# An antibody Fv against Dictyostelium Atg8

The target is autophagy-related protein 8 (Atg8) from Dictyostelium discoideum: MVHVSSFKNDHPLDKRREVAERIRSKYLDRIPVIVEKAPRSDAPDIDKKKYLVPADITVGKFVYEIRKHMTKVSAEKAIYLFVNNTIPPTAALISQIYERYKDEDGFLYITYSGENTFG

The starting Fv is: VH: QVQLVQSGAEVKKPGASVKVSCKASGYTFDHYAMNWVRQATGQGLEWMGWIIPQFGMTGYAQKFQGRVTMTRNTSISTAYMELSSLRSEDTAVYYCARMEMPRGSYGDAYWGQGTTVTVSS VL: QSVLTQPPSVSAAPGQKVTISCSGSSSIMRRYPISWYQQLPGTAPKLLIYDNNKRPSGIPDRFSGSKSGTSATLGITGLQTGDEADYYCGTTVSGFIDTLVFGGGTKLTVL

A model of the two together, with the target as the first chain:
Amino acid sequence: MVHVSSFKNDHPLDKRREVAERIRSKYLDRIPVIVEKAPRSDAPDIDKKKYLVPADITVGKFVYEIRKHMTKVSAEKAIYLFVNNTIPPTAALISQIYERYKDEDGFLYITYSGENTFG
Amino acid sequence: QVQLVQSGAEVKKPGASVKVSCKASGYTFDHYAMNWVRQATGQGLEWMGWIIPQFGMTGYAQKFQGRVTMTRNTSISTAYMELSSLRSEDTAVYYCARMEMPRGSYGDAYWGQGTTVTVSS
Amino acid sequence: QSVLTQPPSVSAAPGQKVTISCSGSSSIMRRYPISWYQQLPGTAPKLLIYDNNKRPSGIPDRFSGSKSGTSATLGITGLQTGDEADYYCGTTVSGFIDTLVFGGGTKLTVL
């Protein structure tokens, strides 16, 4: 069974593309990002999955920030981000990740899990 | 001309929730962020958060994280701010404002007329 | 506790000039533009100055703004009794979430 992003299921491509284009043109220093939990992960849910991420922060900083949106997560529980089924380097800038891995609709899709393998 | 018209005054008991509406006209509602700012009697302005209607994306001031929810209905050009677990300290006038935020100041800023919310036992 | 600091009050006579200061950390004042808002009694705030020193359409040129170092200043010349109001400086601070911060406000009394 192939898992498809719930954001993509809820919004047709033309609409997603229109939104991403307008956001990028208006907020030049920000990257539109969708963060969703990996299938079958036991990681905590997040209360926010849509982000306008500063283009000049690192993946590591972004992980720190999204943890704040997770309820009931302990400080020692590891949370891993996946882009295109691989863990990006923590020192990479979000802008670098975006240029390489942005979707055809202009969003960057990131999956999180409590495990370091995408499954 | 741009106009923001807010819902009427509310009286609430501690522990309740309040939802204030802000109906926009005179511009393309989806294209501009809507901010919420409150002001207790005799106090200064306190920013609560913003919503980008087109995307439904929000940014909340840390003080209100977990208690505030900002939503919108784009078909009727209306933004909403809901504040839960009300306390007497939440007694204030609540404003919606279009102020090209997030990012920068602009030559335009438009404010609603304000909605008085009173929290008392 | 306010990121932007304003004096709580200023006063001057009709026809005079007054200035209202707004100070903050170097990291904020050097990086972000300052706006000024006027709030007349019983009304919503109104934008007076944006981008440090620019006036929206309809704001007379007796209102002026400047920023130098860690301080921004609103200047009002030719004071009128109708200028009696609260004045707020404000700015947008970039972070993971952009936030709007206001100064504590300055009450202007025209005597």
């Amino acid at each position: 069974m192939v898992h498809v992003s719930s954001f993509k299921n809820d919004h047709p491509l033309d609409k997603r593309r229109e939104v991403a284009e307008r956001i990028r043109s208006k907020y030049l220093d920000r990257i539109p990002v969708i963060v969703e939990k990996a299938p079958r992960s036991d990681a905590p849910d997040i209360d926010k999955k849509k982000y306008l991420v500063p283009a000049d922060i690192t993946v590591g900083k972004f992980v720190y920030e999204i943890r704040k949106h997770m309820t009931k997560v302990s400080a020692e529980k590891a949370i891993y981000l996946f882009v295109n089924n691989t863990i990006p380097p923590t020192a990479a800038l979000i802008s670098q990740i975006y240029e390489r891995y942005k979707d055809e609709d202009g969003f960057l899709y990131i999956t999180y899990s409590g495990e370091n393998t995408f499954g | 001309q741009v106009q923001l018209v807010q819902s009427g005054a509310e009286v609430k008991k501690p522990g309740a929730s309040v939802k204030v509406s802000c109906k926009a006209s005179g511009y393309t509602f989806d294209h501009y962020a809507m901010n919420w700012v409150r002001q207790a009697t005799g106090q200064g302005l306190e920013w609560m958060g913003w919503i980008i209607p087109q995307f439904g994306m929000t940014g909340y001031a840390q003080k209100f994280q977990g208690r505030v929810t900002m939503t919108r209905n784009t078909s009727i050009s209306t933004a909403y701010m809901e504040l839960s677990s009300l306390r007497s300290e939440d007694t204030a006038v609540y404003y919606c404002a279009r102020m090209e935020m997030p990012r920068g100041s602009y030559g335009d800023a438009y404010w609603g007329q304000g909605t008085t919310v009173t929290v008392s036992s | 506790q306010s990121v932007l600091t304003q004096p709580p009050s200023v006063s001057a006579a009709p026809g005079q000039k007054v200035t209202i200061s707004c100070s903050g950390s170097s990291s904020i004042m050097r990086r972000y533009p300052i706006s000024w808002y006027q709030q007349l009694p019983g009304t919503a705030p109104k934008l007076l100055i944006y981008d440090n020193n620019k006036r929206p359409s309809g704001i007379p040129d007796r209102f002026s703004g400047s920023k130098s170092g860690t301080s921004a200043t609103l200047g009002i010349t030719g004071l009128q009794t109708g200028d009696e109001a609260d004045y707020y400086c404000g700015t947008t601070v970039s972070g993971f979430i952009d936030t709007l911060v206001f100064g504590g406000g300055t009450k202007l009394t025209v005597l």

The site includes a helical face bearing target K15, V19, R22, I23 and K26, a stretch from Y27 to R30, strand residues K50 to P54, and nearby F62 and E65. Binder residues are marked VH or VL and numbered sequentially along each chain; all others belong to the target.

All structures and changes in binding here are computed, not measured. Each round mutates the parent sequence, meaning the best design so far, and is compared with it.

## CDR-H2, CDR-H3 and CDR-L3

Problem 1. What does VH M57F, in CDR-H2, do?

Solution. It gives a better predicted binder and enters the parent sequence. Methionine rests against target K50 and L52; phenylalanine keeps both and reaches I23, Y51 and F107. The broad ring probably fills this largely hydrophobic patch more fully. Nearby, VH F55 shifts its packing from target K50 to K15.

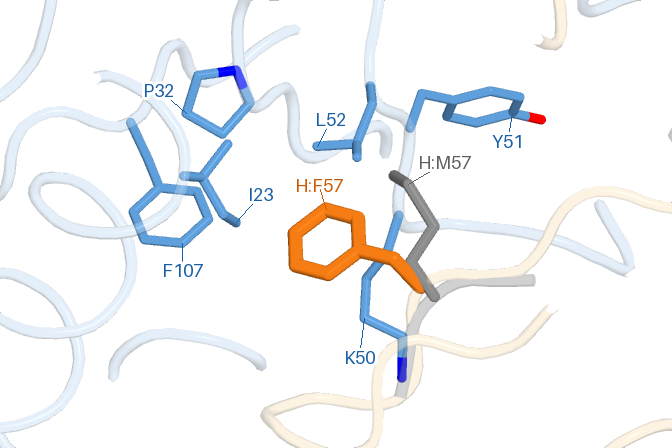
VH M57F, with the old side chain gray, the new one orange, and target I23, K50, Y51, L52 and F107 blue. The close-ups each come from a single predicted structure, whose polar contacts are dashed; some don't hold up in repeat predictions, and the text doesn't count them.

Problem 2. How do VH M101V, VL F96Y and VL D98Q fare together?

Solution. The variant is a far poorer predicted binder and cannot be placed reliably. In the parent sequence, VH M101 touches target Y27, VL D98 pairs with R30, and VL F96 sits among Y51, P54, I57, F62 and E65. A hydroxyl may suit that pocket badly, but no mutation is isolated here.

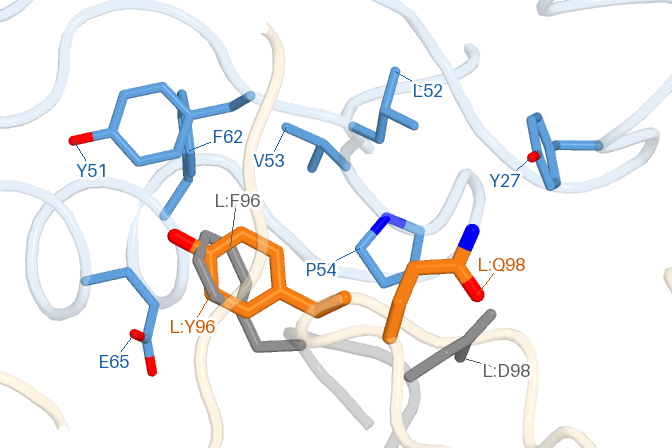
VL F96Y and VL D98Q with target Y27, Y51, P54, F62 and E65.

## CDR-H1 and the helical face

Problem 3. What follows from VH H31G, which removes a side chain?

Solution. Predicted binding is about the same, so histidine stays. Its hydrogen bond and packing with target R22 disappear, while the backbone hydrogen bond to K26 survives. VH Q54 now leans on R22, which may compensate.

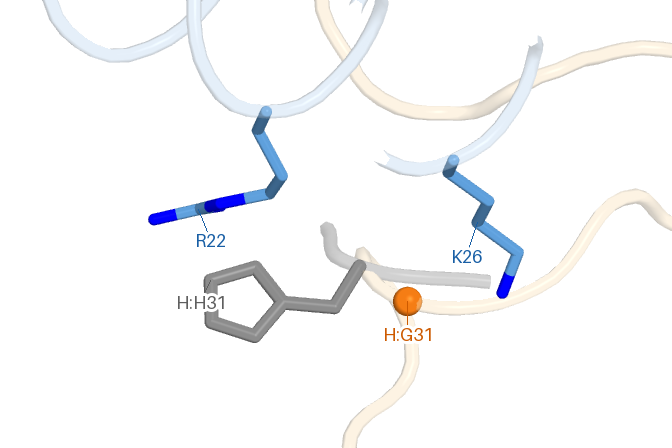
VH H31G with target R22 and K26.

Problem 4. What about an acid there, VH H31D?

Solution. This is a slightly better predicted binder and becomes the parent sequence. A salt bridge replaces histidine's contacts with target R22, and the backbone bond to K26 holds. Charge pairing plausibly helps, perhaps offset by VH Q54 losing its hydrogen bond to R22.

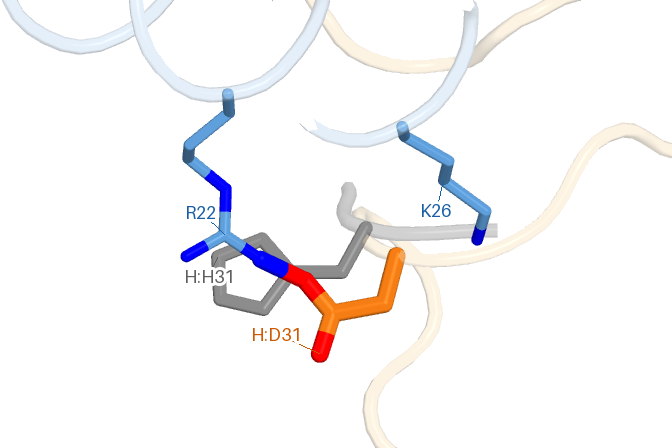
VH H31D beside target R22 and K26.

## The tip of CDR-L3

Problem 5. What does VL D98Q do alone?

Solution. It gives a comparable predicted binder and is not kept. Aspartate forms a salt bridge with target R30, which glutamine only grazes, while VL S94 gains a hydrogen bond to R30. The bridge seems dispensable, pointing to VH M101V or VL F96Y as the trouble in round 2.

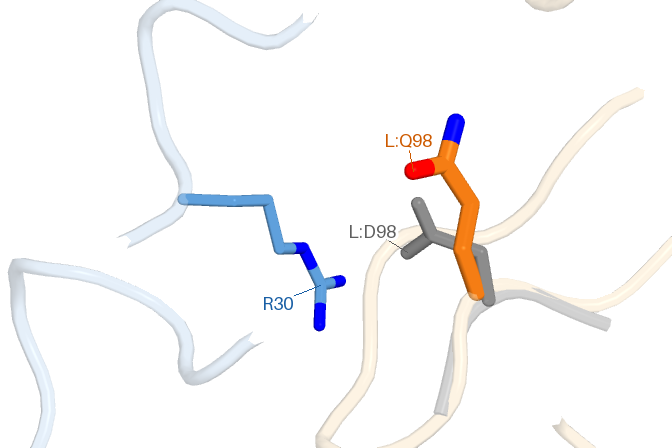
VL D98Q with target R30.

Problem 6. How does VL F96I, exchanging one hydrophobic residue for another, compare?

Solution. It is a far poorer predicted binder, with no dependable placement. Phenylalanine spans the pocket around target Y51, I57 and F62 while its backbone bonds to R30. Shorter, branched isoleucine presumably cannot reproduce the ring's fit, so hydrophobicity alone appears insufficient.

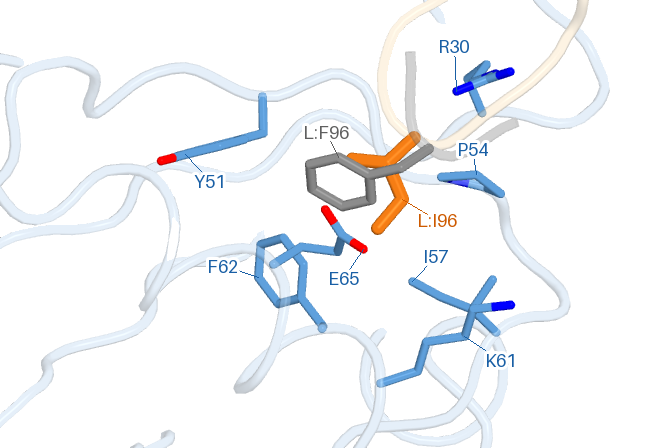
VL F96I with target R30, Y51, P54, I57, F62 and E65.

## Around target K26, Y27 and the hydrophobic pockets

Problem 7. Does shortening a CDR-H3 acid, VH E100D, matter?

Solution. Predicted binding hardly changes, and the parent sequence stands. Glutamate has no lasting partner here, whereas aspartate bridges to target K26. However, VH D31 loses its bridge to R22, so the changes may cancel.

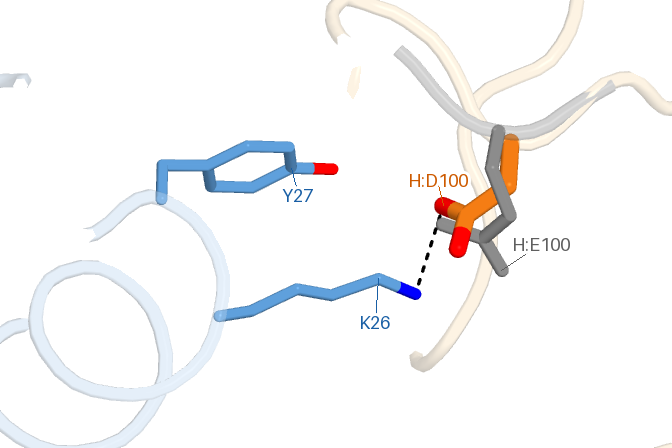
VH E100D with target K26 and Y27.

Problem 8. What is the effect of VH I52Y in CDR-H2?

Solution. The result is a similar predicted binder and is not adopted. Tyrosine retains isoleucine's contact with target Y27 and adds I23. Among other shifts, VH R103 loses a salt bridge to target D29. Extra packing need not bring a net gain.

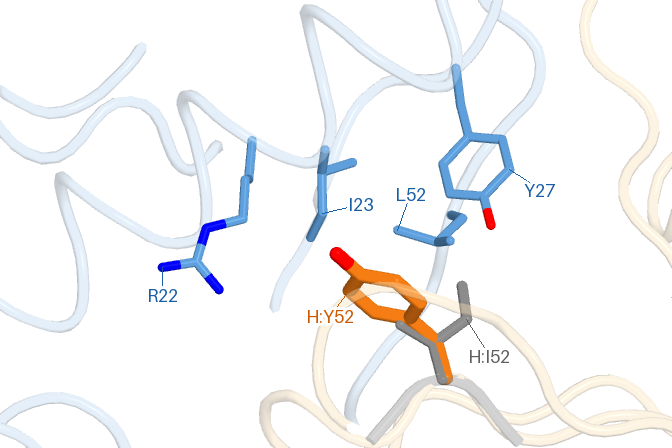
VH I52Y with target R22, I23, Y27 and L52.

Problem 9. How does the combination of VH Q54V, VH F57L and VL F96W perform?

Solution. It is about level in predicted binding and is set aside. VH V54 touches target I23 instead of V19. VH L57 keeps Y51 and L52 but gives up I23, K50 and F107. VL W96 preserves phenylalanine's contacts and adds V53 and I66. That pocket apparently accepts a larger ring, though gains there could mask losses elsewhere.

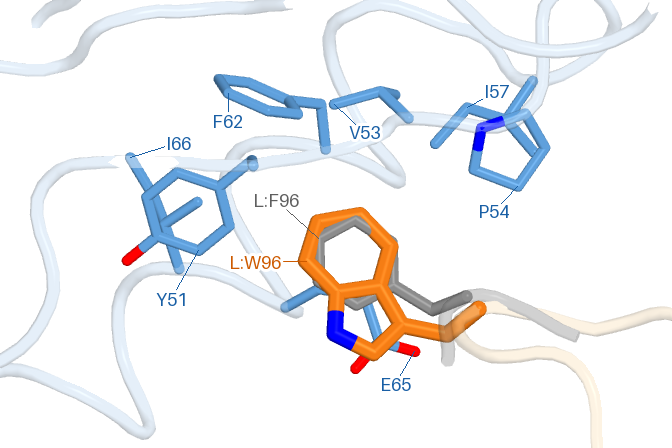
VL F96W with target Y51, V53, P54, I57, F62 and I66.

Problem 10. What does VH M101Y bring to CDR-H3?

Solution. Predicted binding is essentially unchanged, so methionine remains. It only brushes target Y27, while tyrosine lies against Y27 and L52. VH F57 meanwhile loses contact with I23, possibly offsetting the added packing.

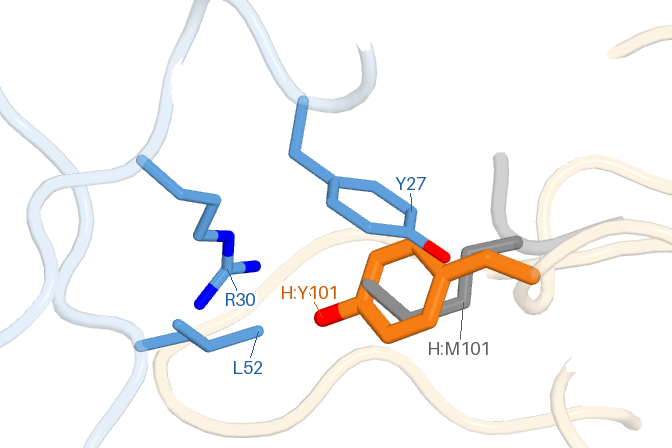
VH M101Y with target Y27, R30 and L52.

## Target K15, R22 and the stretch to R30

Problem 11. What happens with VH D31H, VH Q54D and VL D98L?

Solution. The variant is a better predicted binder, and all three mutations carry forward. VH D54 keeps glutamine's contact with target V19 and adds salt bridges to K15 and R22. The restored VH H31 trades aspartate's bridge for packing and a hydrogen bond with R22. VL L98 gives up the R30 salt bridge to lie against Y27 and R30. An acid reaching both basic residues may be better placed, and leucine suits a ring and arginine's aliphatic stem, but the credit cannot be divided.

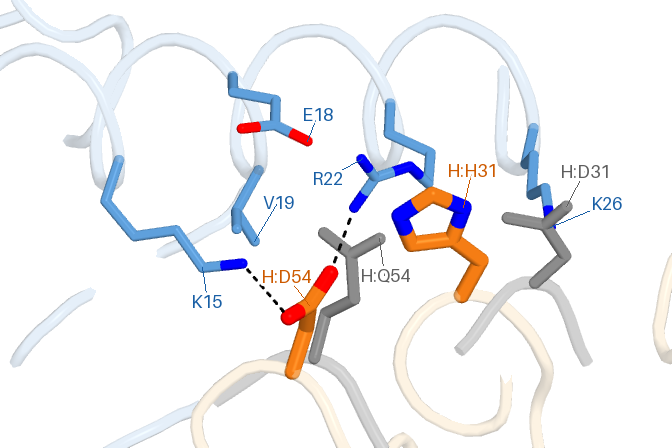
VH D31H and VH Q54D with target K15, E18, V19, R22 and K26.

Problem 12. How do the aromatic mutations VH H31W, VH I52W and VH P102Y fare?

Solution. Together they make a far poorer predicted binder. VH W31 still touches target R22 but loses the hydrogen bond to it. VH W52 extends from Y27 to R22, I23 and K26, and VH Y102 from Y27 to K26, L28 and D29, hydrogen bonding with D29. These contacts do not explain so large a drop; crowding or the loss of proline's rigidity might.

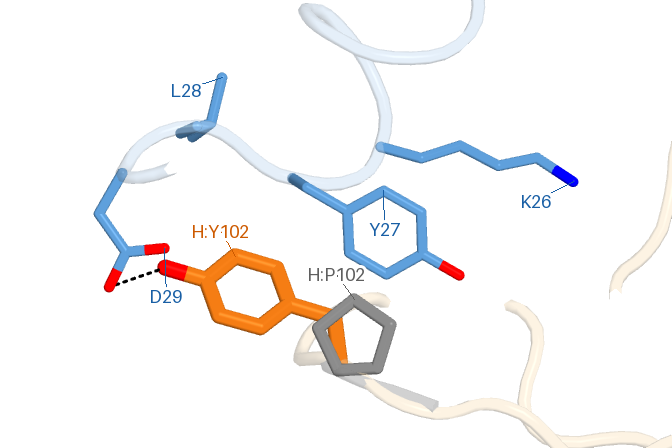
VH P102Y with target K26, Y27, L28 and D29.

## Across the VH and VL loops

Problem 13. What results from VH F55S, VH T58Q and VL F96A?

Solution. This is a much poorer predicted binder whose position is uncertain. In the parent sequence, VH F55 nestles among target F7, H11, K15, R16, V19 and F107, and VH T58 makes a backbone hydrogen bond with K48. Removing the rings of both VH F55 and VL F96 probably strips away key hydrophobic packing.

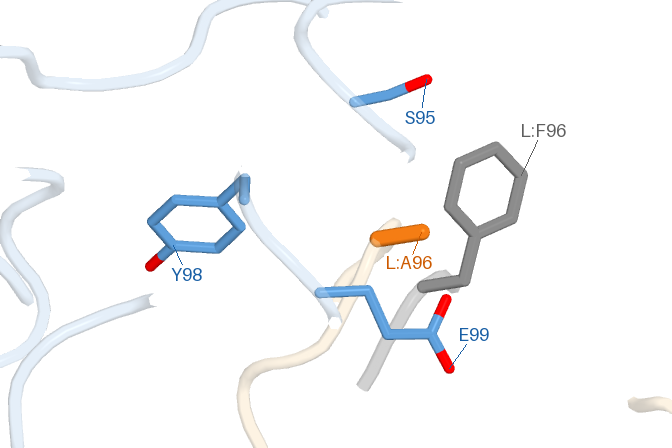
VL F96A, with the old binder overlaid on the new pose, near target S95, Y98 and E99.

Problem 14. How does VH H31D behave alongside VH Y106K and VH G107W?

Solution. The combination is a poorer predicted binder. VH D31 again bridges to target R22. VH K106 loses tyrosine's faint touch on K26, and VH W107, like glycine, finds no steady partner. VH P102 leaves Y27, although VH E100 gains bonds to K26 and Y27. CDR-H3 may be disturbed, or a second acid near R22 may be redundant; this round cannot tell.

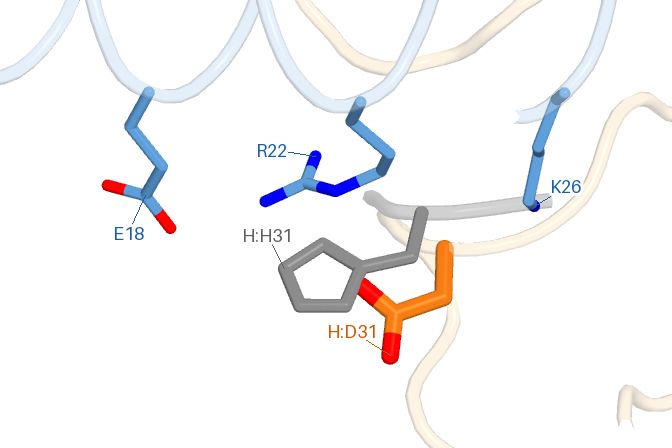
VH H31D with target E18, R22 and K26.

Problem 15. What do VH W50I, VH D54Y and VL F96K do together?

Solution. They yield a far poorer predicted binder without a trustworthy pose. The mutations remove the ring against target L52, the acid pairing with K15 and R22, and the ring beside Y51 and F62. Burying lysine in that last pocket is likely costly, though any of the three could contribute.

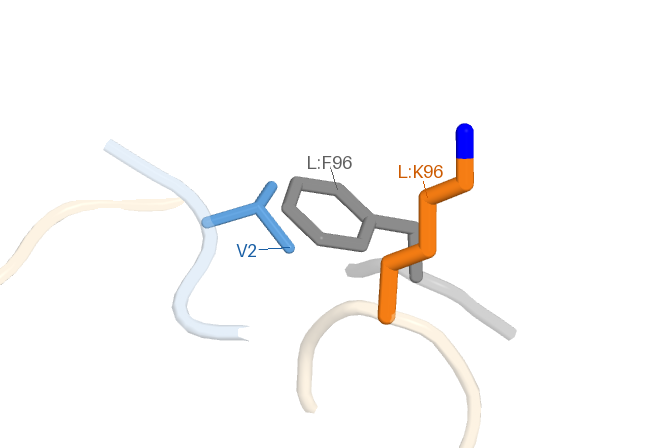
VL F96K, with the old binder overlaid on the new pose, near target V2.

Problem 16. Where do VH D54E, VH G56K and VL G95W leave the design?

Solution. It is an equivalent predicted binder, and the parent sequence stays. VH E54 keeps the bridges to target K15 and R22 but approaches the like-charged E18, while VH E100 pairs with K26. VH K56, like glycine, scarcely meets K50, and VL W95 simply retains the backbone bond to R30. The main interactions persist, which probably explains the tie.

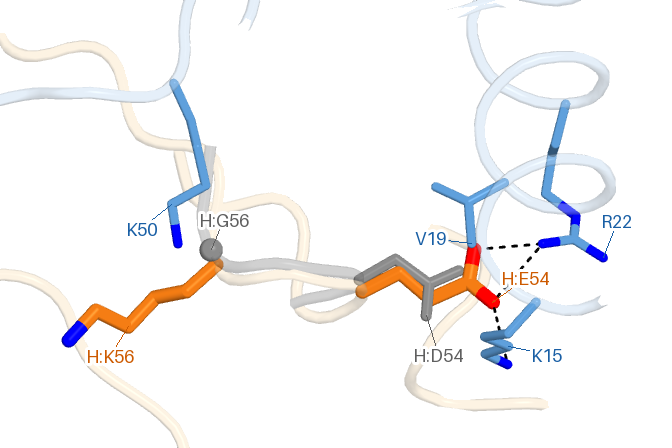
VH D54E and VH G56K with target K15, V19, R22 and K50.

Problem 17. How do VH F55L, VL G95Y and VL F96V compare with the parent sequence?

Solution. They make a poorer predicted binder. Backbone bonds hold at all three positions, but VH L55 loses target R16 and F107, and VL V96 packs only against E65. Thinner packing in both pockets is the likely cause, despite new contacts between VH Y106 and K26. Why this variant holds a pose when VL F96I does not is unexplained.

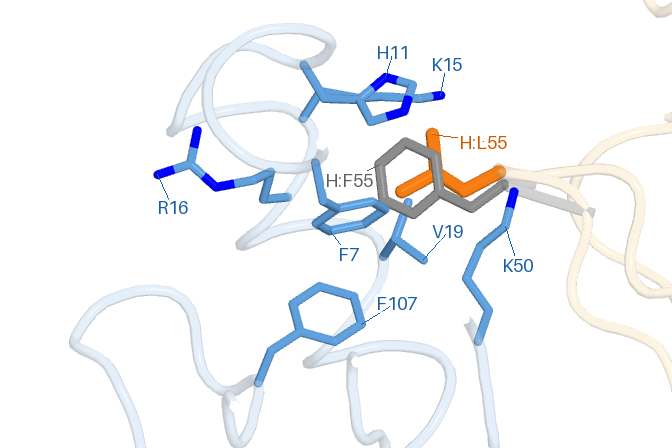
VH F55L with target F7, H11, K15, R16, V19 and F107.

## The whole interface

The best design comes from round 11 and is a far better predicted binder than the start, with a confidently modelled interface. It differs from the start by VH Q54D, VH M57F and VL D98L.

Its sequence is: VH: QVQLVQSGAEVKKPGASVKVSCKASGYTFDHYAMNWVRQATGQGLEWMGWIIPDFGFTGYAQKFQGRVTMTRNTSISTAYMELSSLRSEDTAVYYCARMEMPRGSYGDAYWGQGTTVTVSS VL: QSVLTQPPSVSAAPGQKVTISCSGSSSIMRRYPISWYQQLPGTAPKLLIYDNNKRPSGIPDRFSGSKSGTSATLGITGLQTGDEADYYCGTTVSGFILTLVFGGGTKLTVL

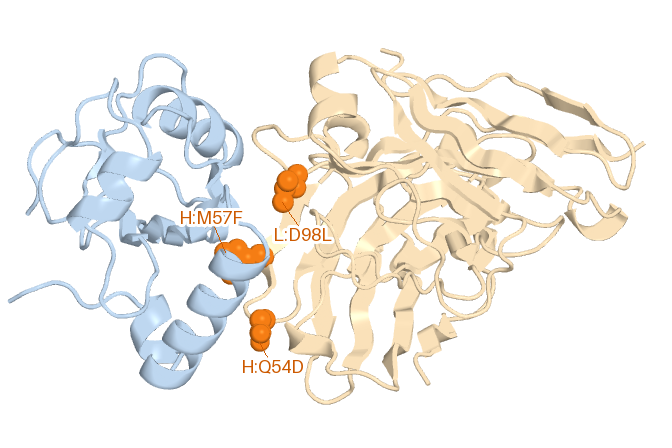
The final complex, with the target pale blue, the binder pale orange and side chains that differ from the start as orange spheres.

The predictions favor aromatic rings at three hydrophobic patches: VH F55 by target F7 and V19, VH F57 by I23 and L52, and VL F96 by Y51 and F62. Single mutations support the latter two, while the case for VH F55 rests on contacts and combinations. Tryptophan also appears to fit at VL 96.

Around these rings, they favor an acid at VH 54 facing target K15 and R22, together with VH H31 against R22 and VL L98 against Y27 and R30. Backbone hydrogen bonds to target K26, R30, K48 and K50 complete the interface.

They argue against small, aliphatic or charged residues at VL 96, against shrinking VH F55 along with it, and against placing large aromatics at VH 31, 52 and 102 all at once. Extra bulk near target Y27 at VH 52 or 101 alone brings no predicted gain.